Target, mitochondrial glutaredoxin-related protein 5: SGSAEQLDALVKKDKVVVFLKGTPEQPQCGFSNAVVQILRLHGVRDYAAYNVLDDPQLRQGIKDYSNWPTIPQVYLDGEFVGGCDILLQMHQNGDLVEELKKLGIRSALLDEKKDQDSK

Starting minibinder: QKSEELKEILKDNLEHLEAFLNNEKWFIFDEDDADAAAEDDDDDDDAADAAERRKEFLRRLFIMLKRFIEKKIKLLQ

The predicted pose of the binder on its target:
């Protein structure tokens, strides 16, 4: 599960794909836990999550694939968007709500932010 | 009520974040854990300084999430 061809298929298979240390149910690192908590806050439950601690080839392979040296990693619609700090930034500035919307995923926070159905 | 159900979910998330902040296991890092930028790092390349920067980043991150959740709970009242 570490070849670039296999990884390309993995990140394109689902609308939201994350590579974590641990699982969404039991994260094993604080940064991976942060990604899980941000997604949970938006009500995103149906995402693909891969635990790199179970697969050392995956752990190194996904870093080579993205040219990004750290875990966690977040992919939206097959495109690498960043890790924990970028996802947090997207949450704070409203970009995450909009990116999820483009994917057809309604963030639980959308009603709180209201897009201004002024028309 | 959906509003009360959401409040309970948010309160559980808040409790989880508090437990996170109070448990040092979440602040044990490997070389490939996310990192705060070290651009003002001078000739002191001490690994303890890098671990402290990661720790501070995570604390601030979780405090900001905690405050967001508290605000959302208040707005649901």
């Amino acid at each position: 599960s570490g070849s670039a061809e296999q990884l390309d298929a993995l990140v394109k298979k689902d609308k939201v794909v994350v590579f974590l240390k641990g699982t969404p149910e039991q994260p094993q690192c604080g940064f991976s836990n942060a990604v899980v908590q941000i997604l949970r806050l938006h009500g995103v439950r149906d995402y693909a999550a891969y635990n790199v601690l179970d697969d050392p080839q995956l752990r190194q392979g996904i870093k080579d694939y993205s040219n990004w040296p750290t875990i966690p990693q977040v992919y939206l619609d097959g495109e690498f968007v960043g890790g924990c700090d970028i996802l947090l930034q997207m949450h704070q500035n409203g970009d995450l709500v909009e990116e999820l919307k483009k994917l057809g995923i309604r963030s639980a926070l959308l009603d709180e932010k209201k897009d201004q159905d002024s028309k | 009520q959906k509003s009360e159900e959401l409040k309970e979910i948010l309160k559980d998330n808040l409790e989880h974040l508090e437990a996170f902040l109070n448990n040092e296991k979440w602040f044990i890092f490997d070389e490939d854990d996310a990192d705060a930028a070290a651009e003002d790092d001078d000739d002191d390349d001490d690994a303890a300084d890098a671990a402290e920067r990661r720790k501070e980043f995570l604390r601030r991150l979780f405090i900001m999430l905690k405050r967001f959740i508290e605000k959302k709970i208040k707005l649901l009242q």

All structures and outcomes here are computed rather than measured, with each sequence change judged by how a structure prediction rates the interface.

## Variant 1

The binder substitutions Asp33Met, Leu58His and Ile73Leu are predicted to impair binding severely. In the parent sequence, Asp33 forms a salt bridge with target Lys21, Leu58 rests against target Gly30 and Phe31, and Ile73 makes no lasting contact. The variant cannot be placed reliably on the target. Losing a charge pair and putting a polar ring at a nonpolar contact could both contribute.

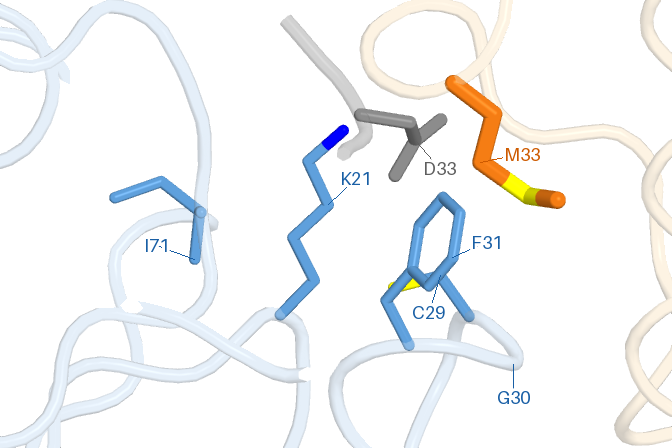
Asp33Met near target Lys21, Cys29 and Phe31, with the old side chain gray, the new one orange and target residues blue. Each close-up shows one of several predicted models, with close polar atoms joined by dashes; the description keeps to bonds found in a majority of the models.

## Variant 2

With Phe57Leu and Phe68Ile, predicted affinity falls. Binder Phe57 lies against target Phe31 and Asp85, and Phe68 against target Leu41, His91 and Leu109. Their replacements only graze Phe31 and His91, respectively. Both remain hydrophobic, so the cost probably comes from losing the reach and flat faces of the rings.

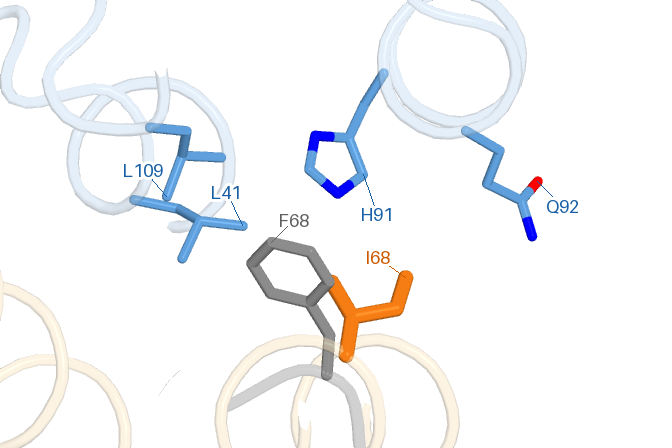
Phe68Ile with target Leu41, His91 and Leu109.

## Variant 3

Trp26Lys, Asp32Glu and Leu58His together come out far behind in the prediction. In the parent's loop, Trp26 covers target Pro27 through Gly30 and Asn33, while Asp32 pairs with target Lys21, Arg59 and Lys63. The variant has no dependable binding pose, and the damage cannot be assigned to any one substitution.

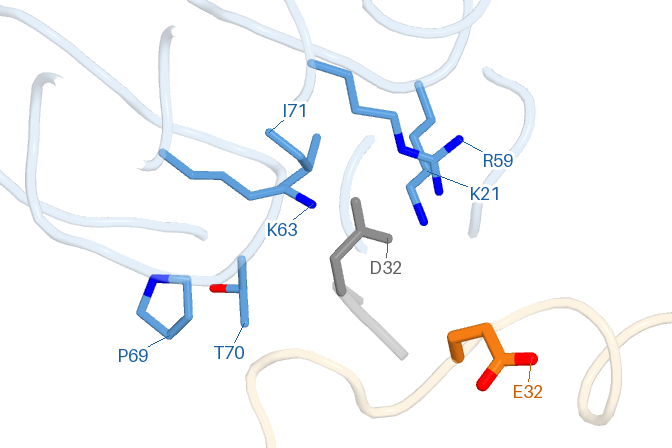
Asp32Glu with target Lys21, Arg59 and Lys63, the variant laid onto the parent's pose.

## Variant 4

Predicted affinity decreases with Asp33Gly, Leu61Asn and Phe68Leu. Binder Leu61 ordinarily sits against target Ala34 and Leu88, nonpolar neighbors that offer an amide little. The variant also gives up the charge of Asp33 and the ring of Phe68. Its placement is uncertain, so these explanations remain tentative.

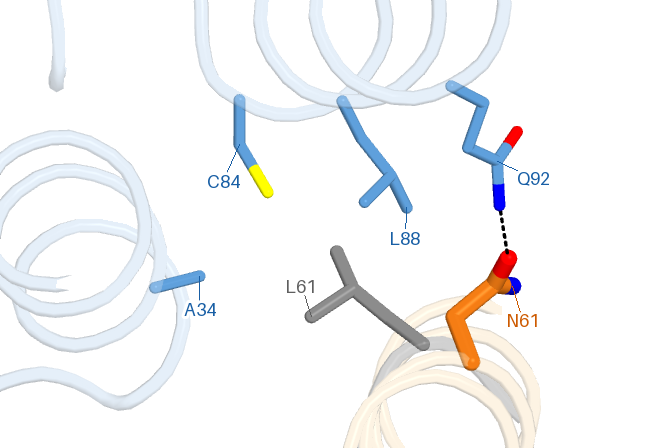
Leu61Asn with target Ala34, Cys84 and Leu88.

## Variant 5

Lys72Arg and Leu75Glu leave predicted affinity about the same. Binder Lys72 forms a salt bridge with target Glu112, whereas arginine merely brushes target Leu109. Position 75 has no steady contact either way. The Glu112 bridge therefore seems dispensable.

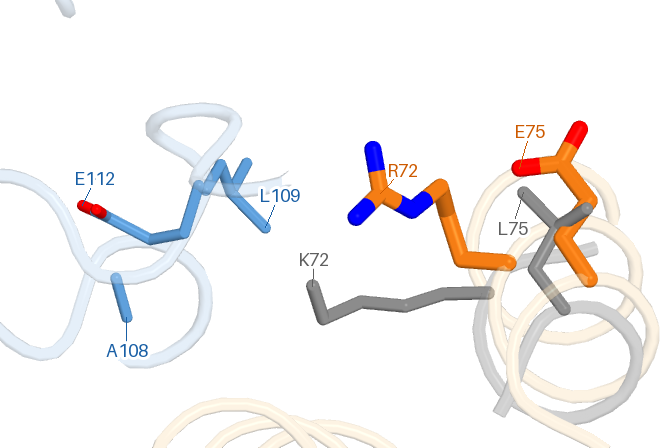
Lys72Arg and Leu75Glu with target Leu109 and Glu112.

## Variant 6

For Lys2Arg with Met64Ile, the predicted effect is positive. Binder Ile64 keeps methionine's contacts with target Leu88 and Gln92, and binder Ile9 and Asn13 now meet target Leu41. Position 2 goes from having no partner to lying near target Arg106, a like charge that hardly explains a gain. The less flexible isoleucine may help, though it is not tested alone. This becomes the parent sequence.

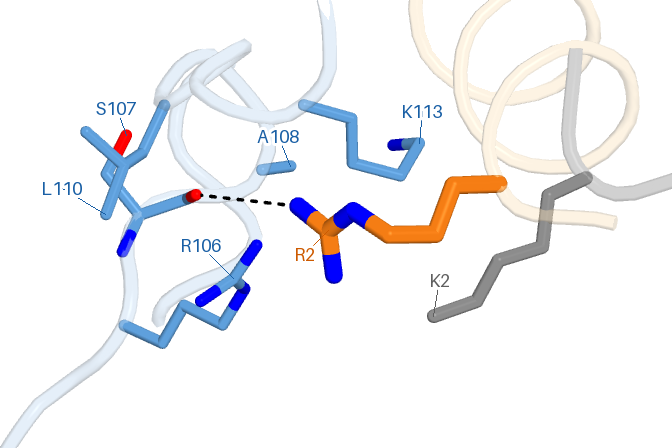
Lys2Arg near target Arg106, the old binder laid onto the new pose.

## Variant 7

Combining Ile9Leu, Phe20Trp and Leu58Lys makes predicted affinity fall sharply. In the parent, Ile9 touches target Leu41, and Phe20 lies on target Asn33 and Gln37. No convincing complex emerges for the variant. A lysine charge beside target Phe31 is a plausible liability, as is the larger ring at position 20.

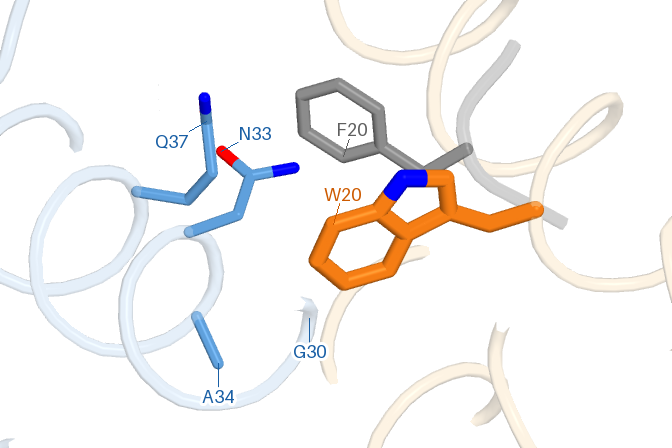
Phe20Trp with target Asn33, Ala34 and Gln37.

## Variant 8

Asp30Glu and Asp33Tyr are predicted to impair binding greatly. Binder Asp30 normally bridges to target Lys21 and Arg59, and Asp33 shares Lys21. Neither replacement holds a contact, the binder shifts, and its Trp26 leaves target Pro27 and Gln28. Salt bridges appear elsewhere without making up the loss, suggesting that the original aspartates help position the loop.

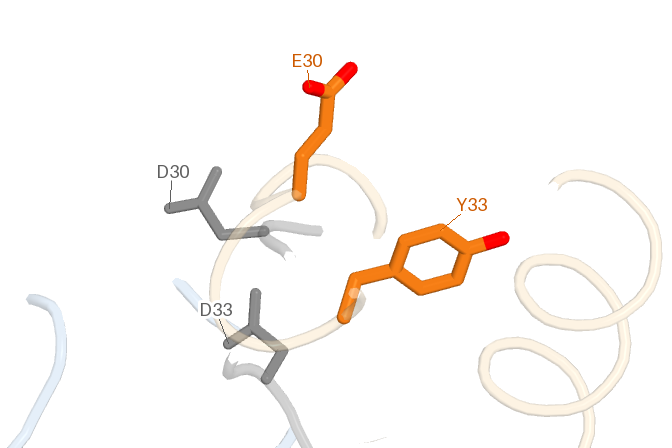
Asp30Glu and Asp33Tyr, the old binder laid onto the new pose, with no target residue close enough to draw.

## Variant 9

His16Tyr, Phe20Asn and Arg54Met come out level with the parent in the prediction. Binder Tyr16 keeps histidine's contact with target Gln37 and adds a hydrogen bond to target Asn33, while Asn20 loses most of phenylalanine's packing. These effects may cancel. Met54 lies on target Phe31 as arginine does, so that contact needs no charge.

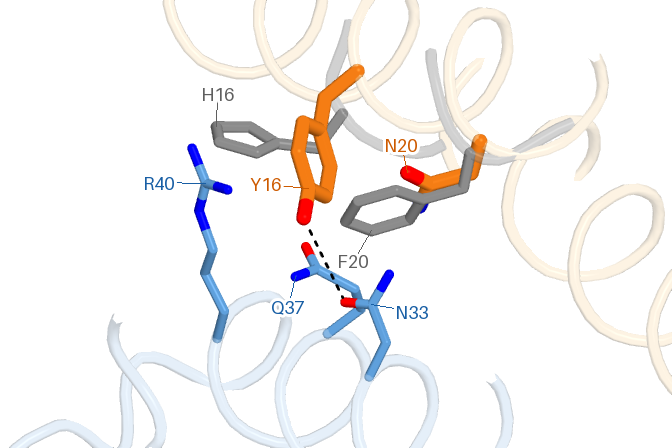
His16Tyr and Phe20Asn with target Asn33, Gln37 and Arg40.

## Variant 10

With Phe29Tyr and Asp32Glu, predicted affinity decreases. Binder position 29 loses target Phe31, and position 32 loses its salt bridges and its backbone hydrogen bond to target Ile71. Neighboring Asp30 also releases target Arg59. Two chemically conservative substitutions appear to loosen the loop, although their separate roles are unknown.

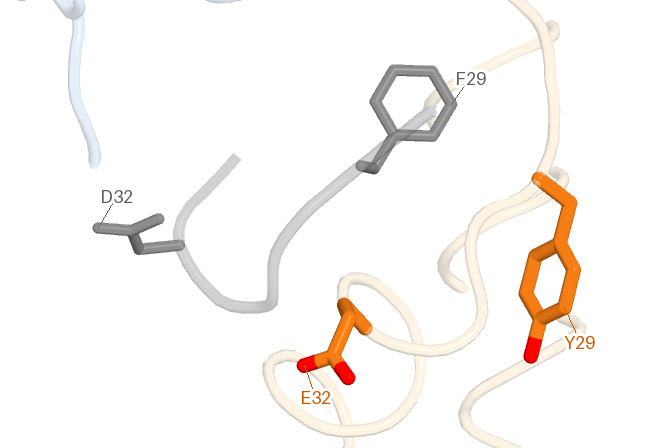
Phe29Tyr and Asp32Glu, the old binder laid onto the new pose, with no target residue close enough to draw.

## Variant 11

The predicted effect of Ala34Met and Glu39Asp is negligible. Binder Met34 reaches beyond target Phe31 to Cys84 and Asp85, but lacks alanine's backbone hydrogen bond to target Ile71. Binder Leu61 also loses target Cys84, so contacts seem to be traded. Position 39 stays out of the interface.

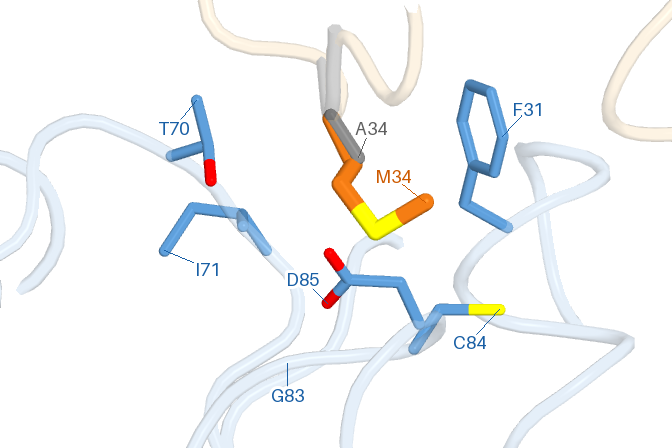
Ala34Met with target Phe31, Ile71, Cys84 and Asp85.

## Variant 12

Arg54Phe alone causes a large drop in predicted affinity. Binder Arg54 lies against target Phe31, but with phenylalanine the model finds no trustworthy pose. Since methionine is tolerated in variant 9, lost charge is an unlikely cause. A rigid, bulky ring may not fit where a flexible chain does.

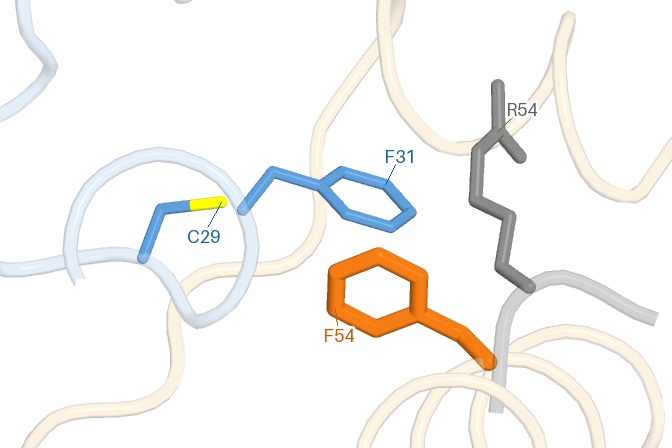
Arg54Phe with target Cys29 and Phe31.

## Variant 13

Predicted affinity barely moves with Asp12Glu and Ala34Phe. Binder position 12 loses a marginal contact with target Arg40, which gains a hydrogen bond from binder His16. Phe34 keeps alanine's contacts and adds target Asp85, but binder Leu61 again loses target Cys84. Position 34 apparently accepts bulk without profiting from it.

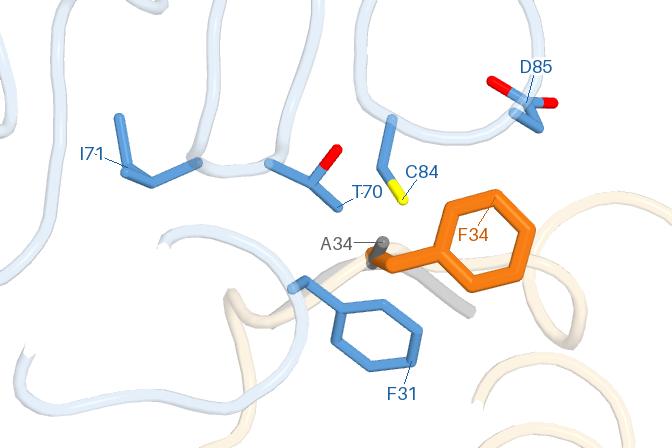
Ala34Phe with target Phe31, Ile71 and Asp85.

## Variant 14

Phe57Met with Ile69Gln comes out behind in the prediction. Both keep their target partners, Phe31 and Asp85 for position 57 and Leu41 for position 69. However, binder Ile9 and Asn13 lose target Leu41, and Leu61 loses target Cys84. A flexible chain in place of a ring, or an amide against leucine, may support the surrounding packing less well.

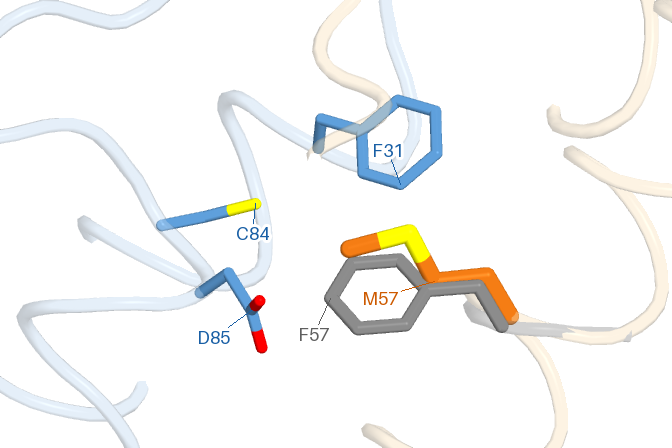
Phe57Met with target Phe31, Cys84 and Asp85.

## Variant 15

For Trp26Lys and Asp32Glu, the predicted effect is strongly negative. Binder Glu32 here retains aspartate's salt bridges and backbone hydrogen bond, while Lys26 holds none of tryptophan's contacts around target Pro27 to Asn33. This points to the missing indole, but glutamate is not cleared, since every variant carrying it fares poorly.

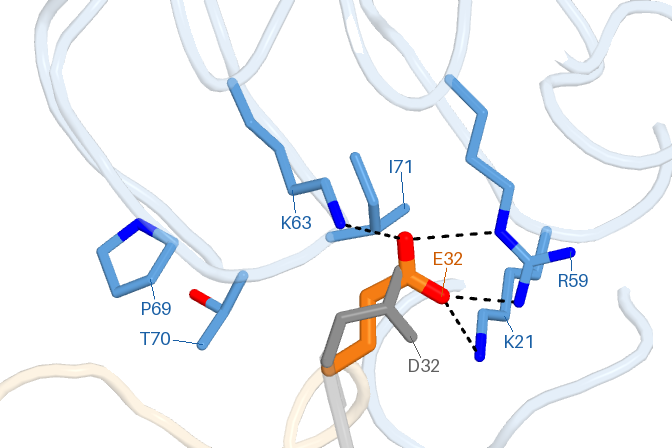
Asp32Glu with target Lys21, Arg59, Lys63 and Ile71.

## Variant 16

Ala36Tyr is predicted to improve binding. Alanine has no steady contact, whereas binder Tyr36 makes a backbone hydrogen bond to target Thr70. Binder Ala34 moves from target Phe31 to Thr70, and Asp35 gains contact with Phe31 and a backbone hydrogen bond to target Asp85. The benefit may come from resettling the loop more than from the ring's own packing. Tyr36 joins the parent sequence.

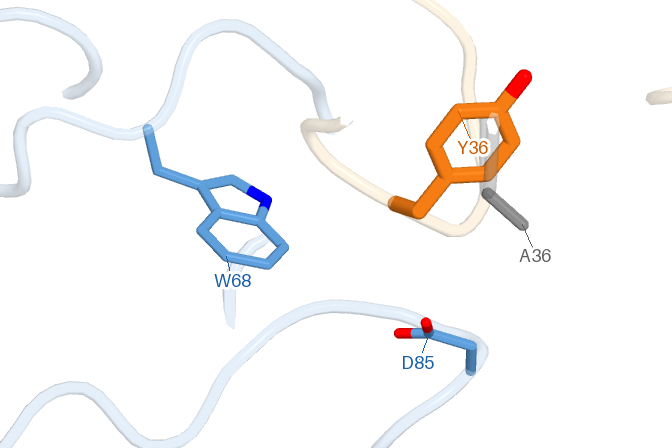
Ala36Tyr near target Trp68 and Asp85, the old binder laid onto the new pose.

## Variant 17

Predicted affinity rises with Ile9His, Ile28Lys and Asp42Pro. Binder Ile9 has by now lost its steady contact, but histidine hydrogen bonds to the backbone of target Arg40 and Leu41. Binder Asn13 also bonds to the Leu41 backbone, while the recent contacts of Ala34 and Asp35 disappear. Positions 28 and 42 have no target partners before or after, making His9 the likeliest contributor, though indirect effects remain possible. All three are carried forward.

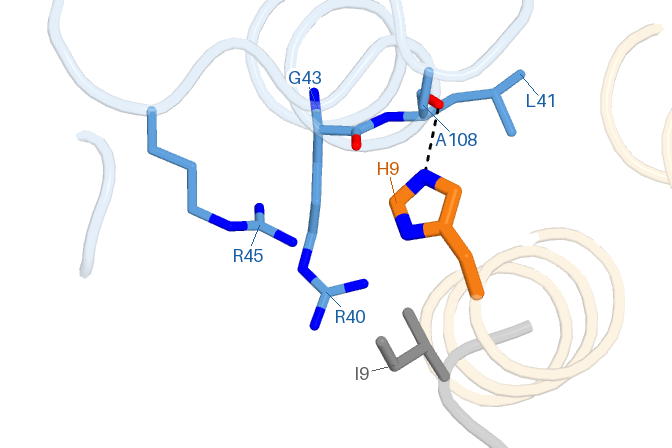
Ile9His with target Arg40, Leu41 and Gly43.

## Variant 18

With Arg54Ala and Leu61Ile, predicted affinity increases. Binder Ala54 still touches target Phe31, so a methyl group suffices there. Position 61 keeps target Leu88 and exchanges target Ala34 for Phe31 and Cys84. Isoleucine's branching may suit this patch, and alanine favors the helix, but their contributions are not separated. Both enter the parent sequence.

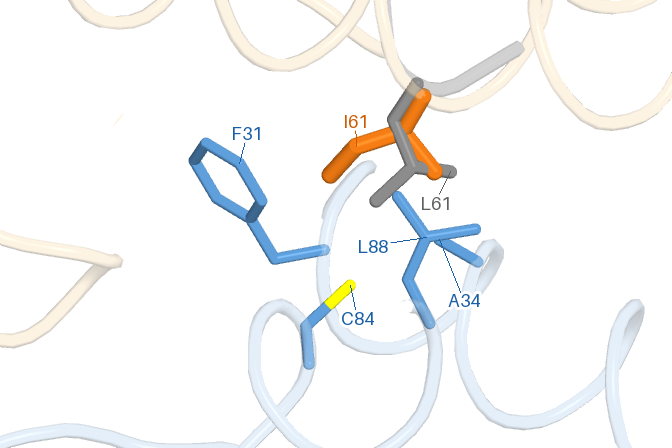
Leu61Ile with target Phe31, Ala34, Cys84 and Leu88.

## Variant 19

Leu58Tyr comes out behind in the prediction. Like leucine, binder Tyr58 contacts target Gly30 and Phe31, but binder Trp26 loses target Cys29, Gly30 and Asn33. Added packing by binder Ile61 and Phe62 does not compensate. The larger side chain probably crowds the tryptophan out of its place.

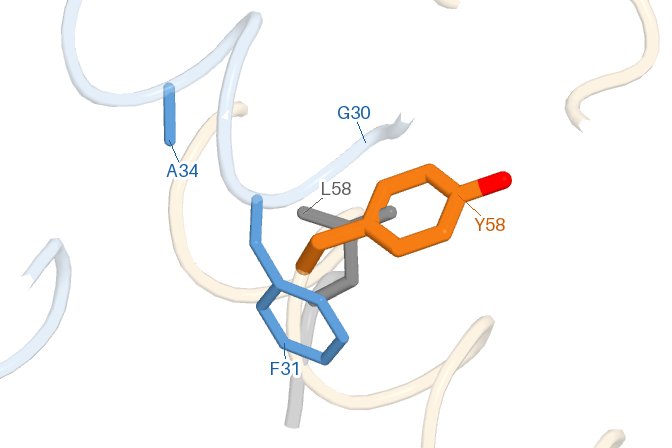
Leu58Tyr with target Gly30, Phe31 and Ala34.

## What the target wants

Variant 18 is the best design overall, far ahead of the start in predicted binding and with a confidently modelled interface.

Final sequence: QRSEELKEHLKDNLEHLEAFLNNEKWFKFDEDDADYAAEDDPDDDDAADAAERAKEFLRRIFIILKRFIEKKIKLLQ

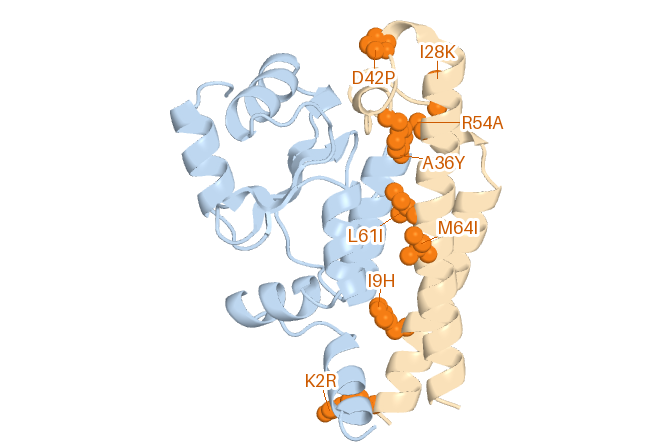
The final complex, with the target pale blue, the binder pale orange and side chains that differ from the start as orange spheres.

The predictions favor a closely fitted nonpolar surface around target Gly30 and Phe31, supplied by binder Trp26, Phe29, Tyr36, Ala54, Phe57, Leu58 and Ile61. Farther along the binder's second helix, they favor Ile64 against target Leu88 and Gln92, Phe68 against target Leu41, His91 and Leu109, and nonpolar Ile69 against Leu41.

The target's basic cluster of Lys21, Arg59 and Lys63 is best met, among the variants tried, by aspartates at binder positions 30, 32 and 33. Near target Arg40 and Leu41, the predictions favor hydrogen bonding side chains such as binder His9 and Asn13. Binder positions 34 and 72 appear tolerant.

The clearest things to avoid, each tested alone, are phenylalanine at binder position 54 and tyrosine at 58. Combined substitutions also argue against removing the rings at 26, 57 and 68, placing polar side chains at 58 or 61, and lengthening or neutralizing the loop's three interface aspartates.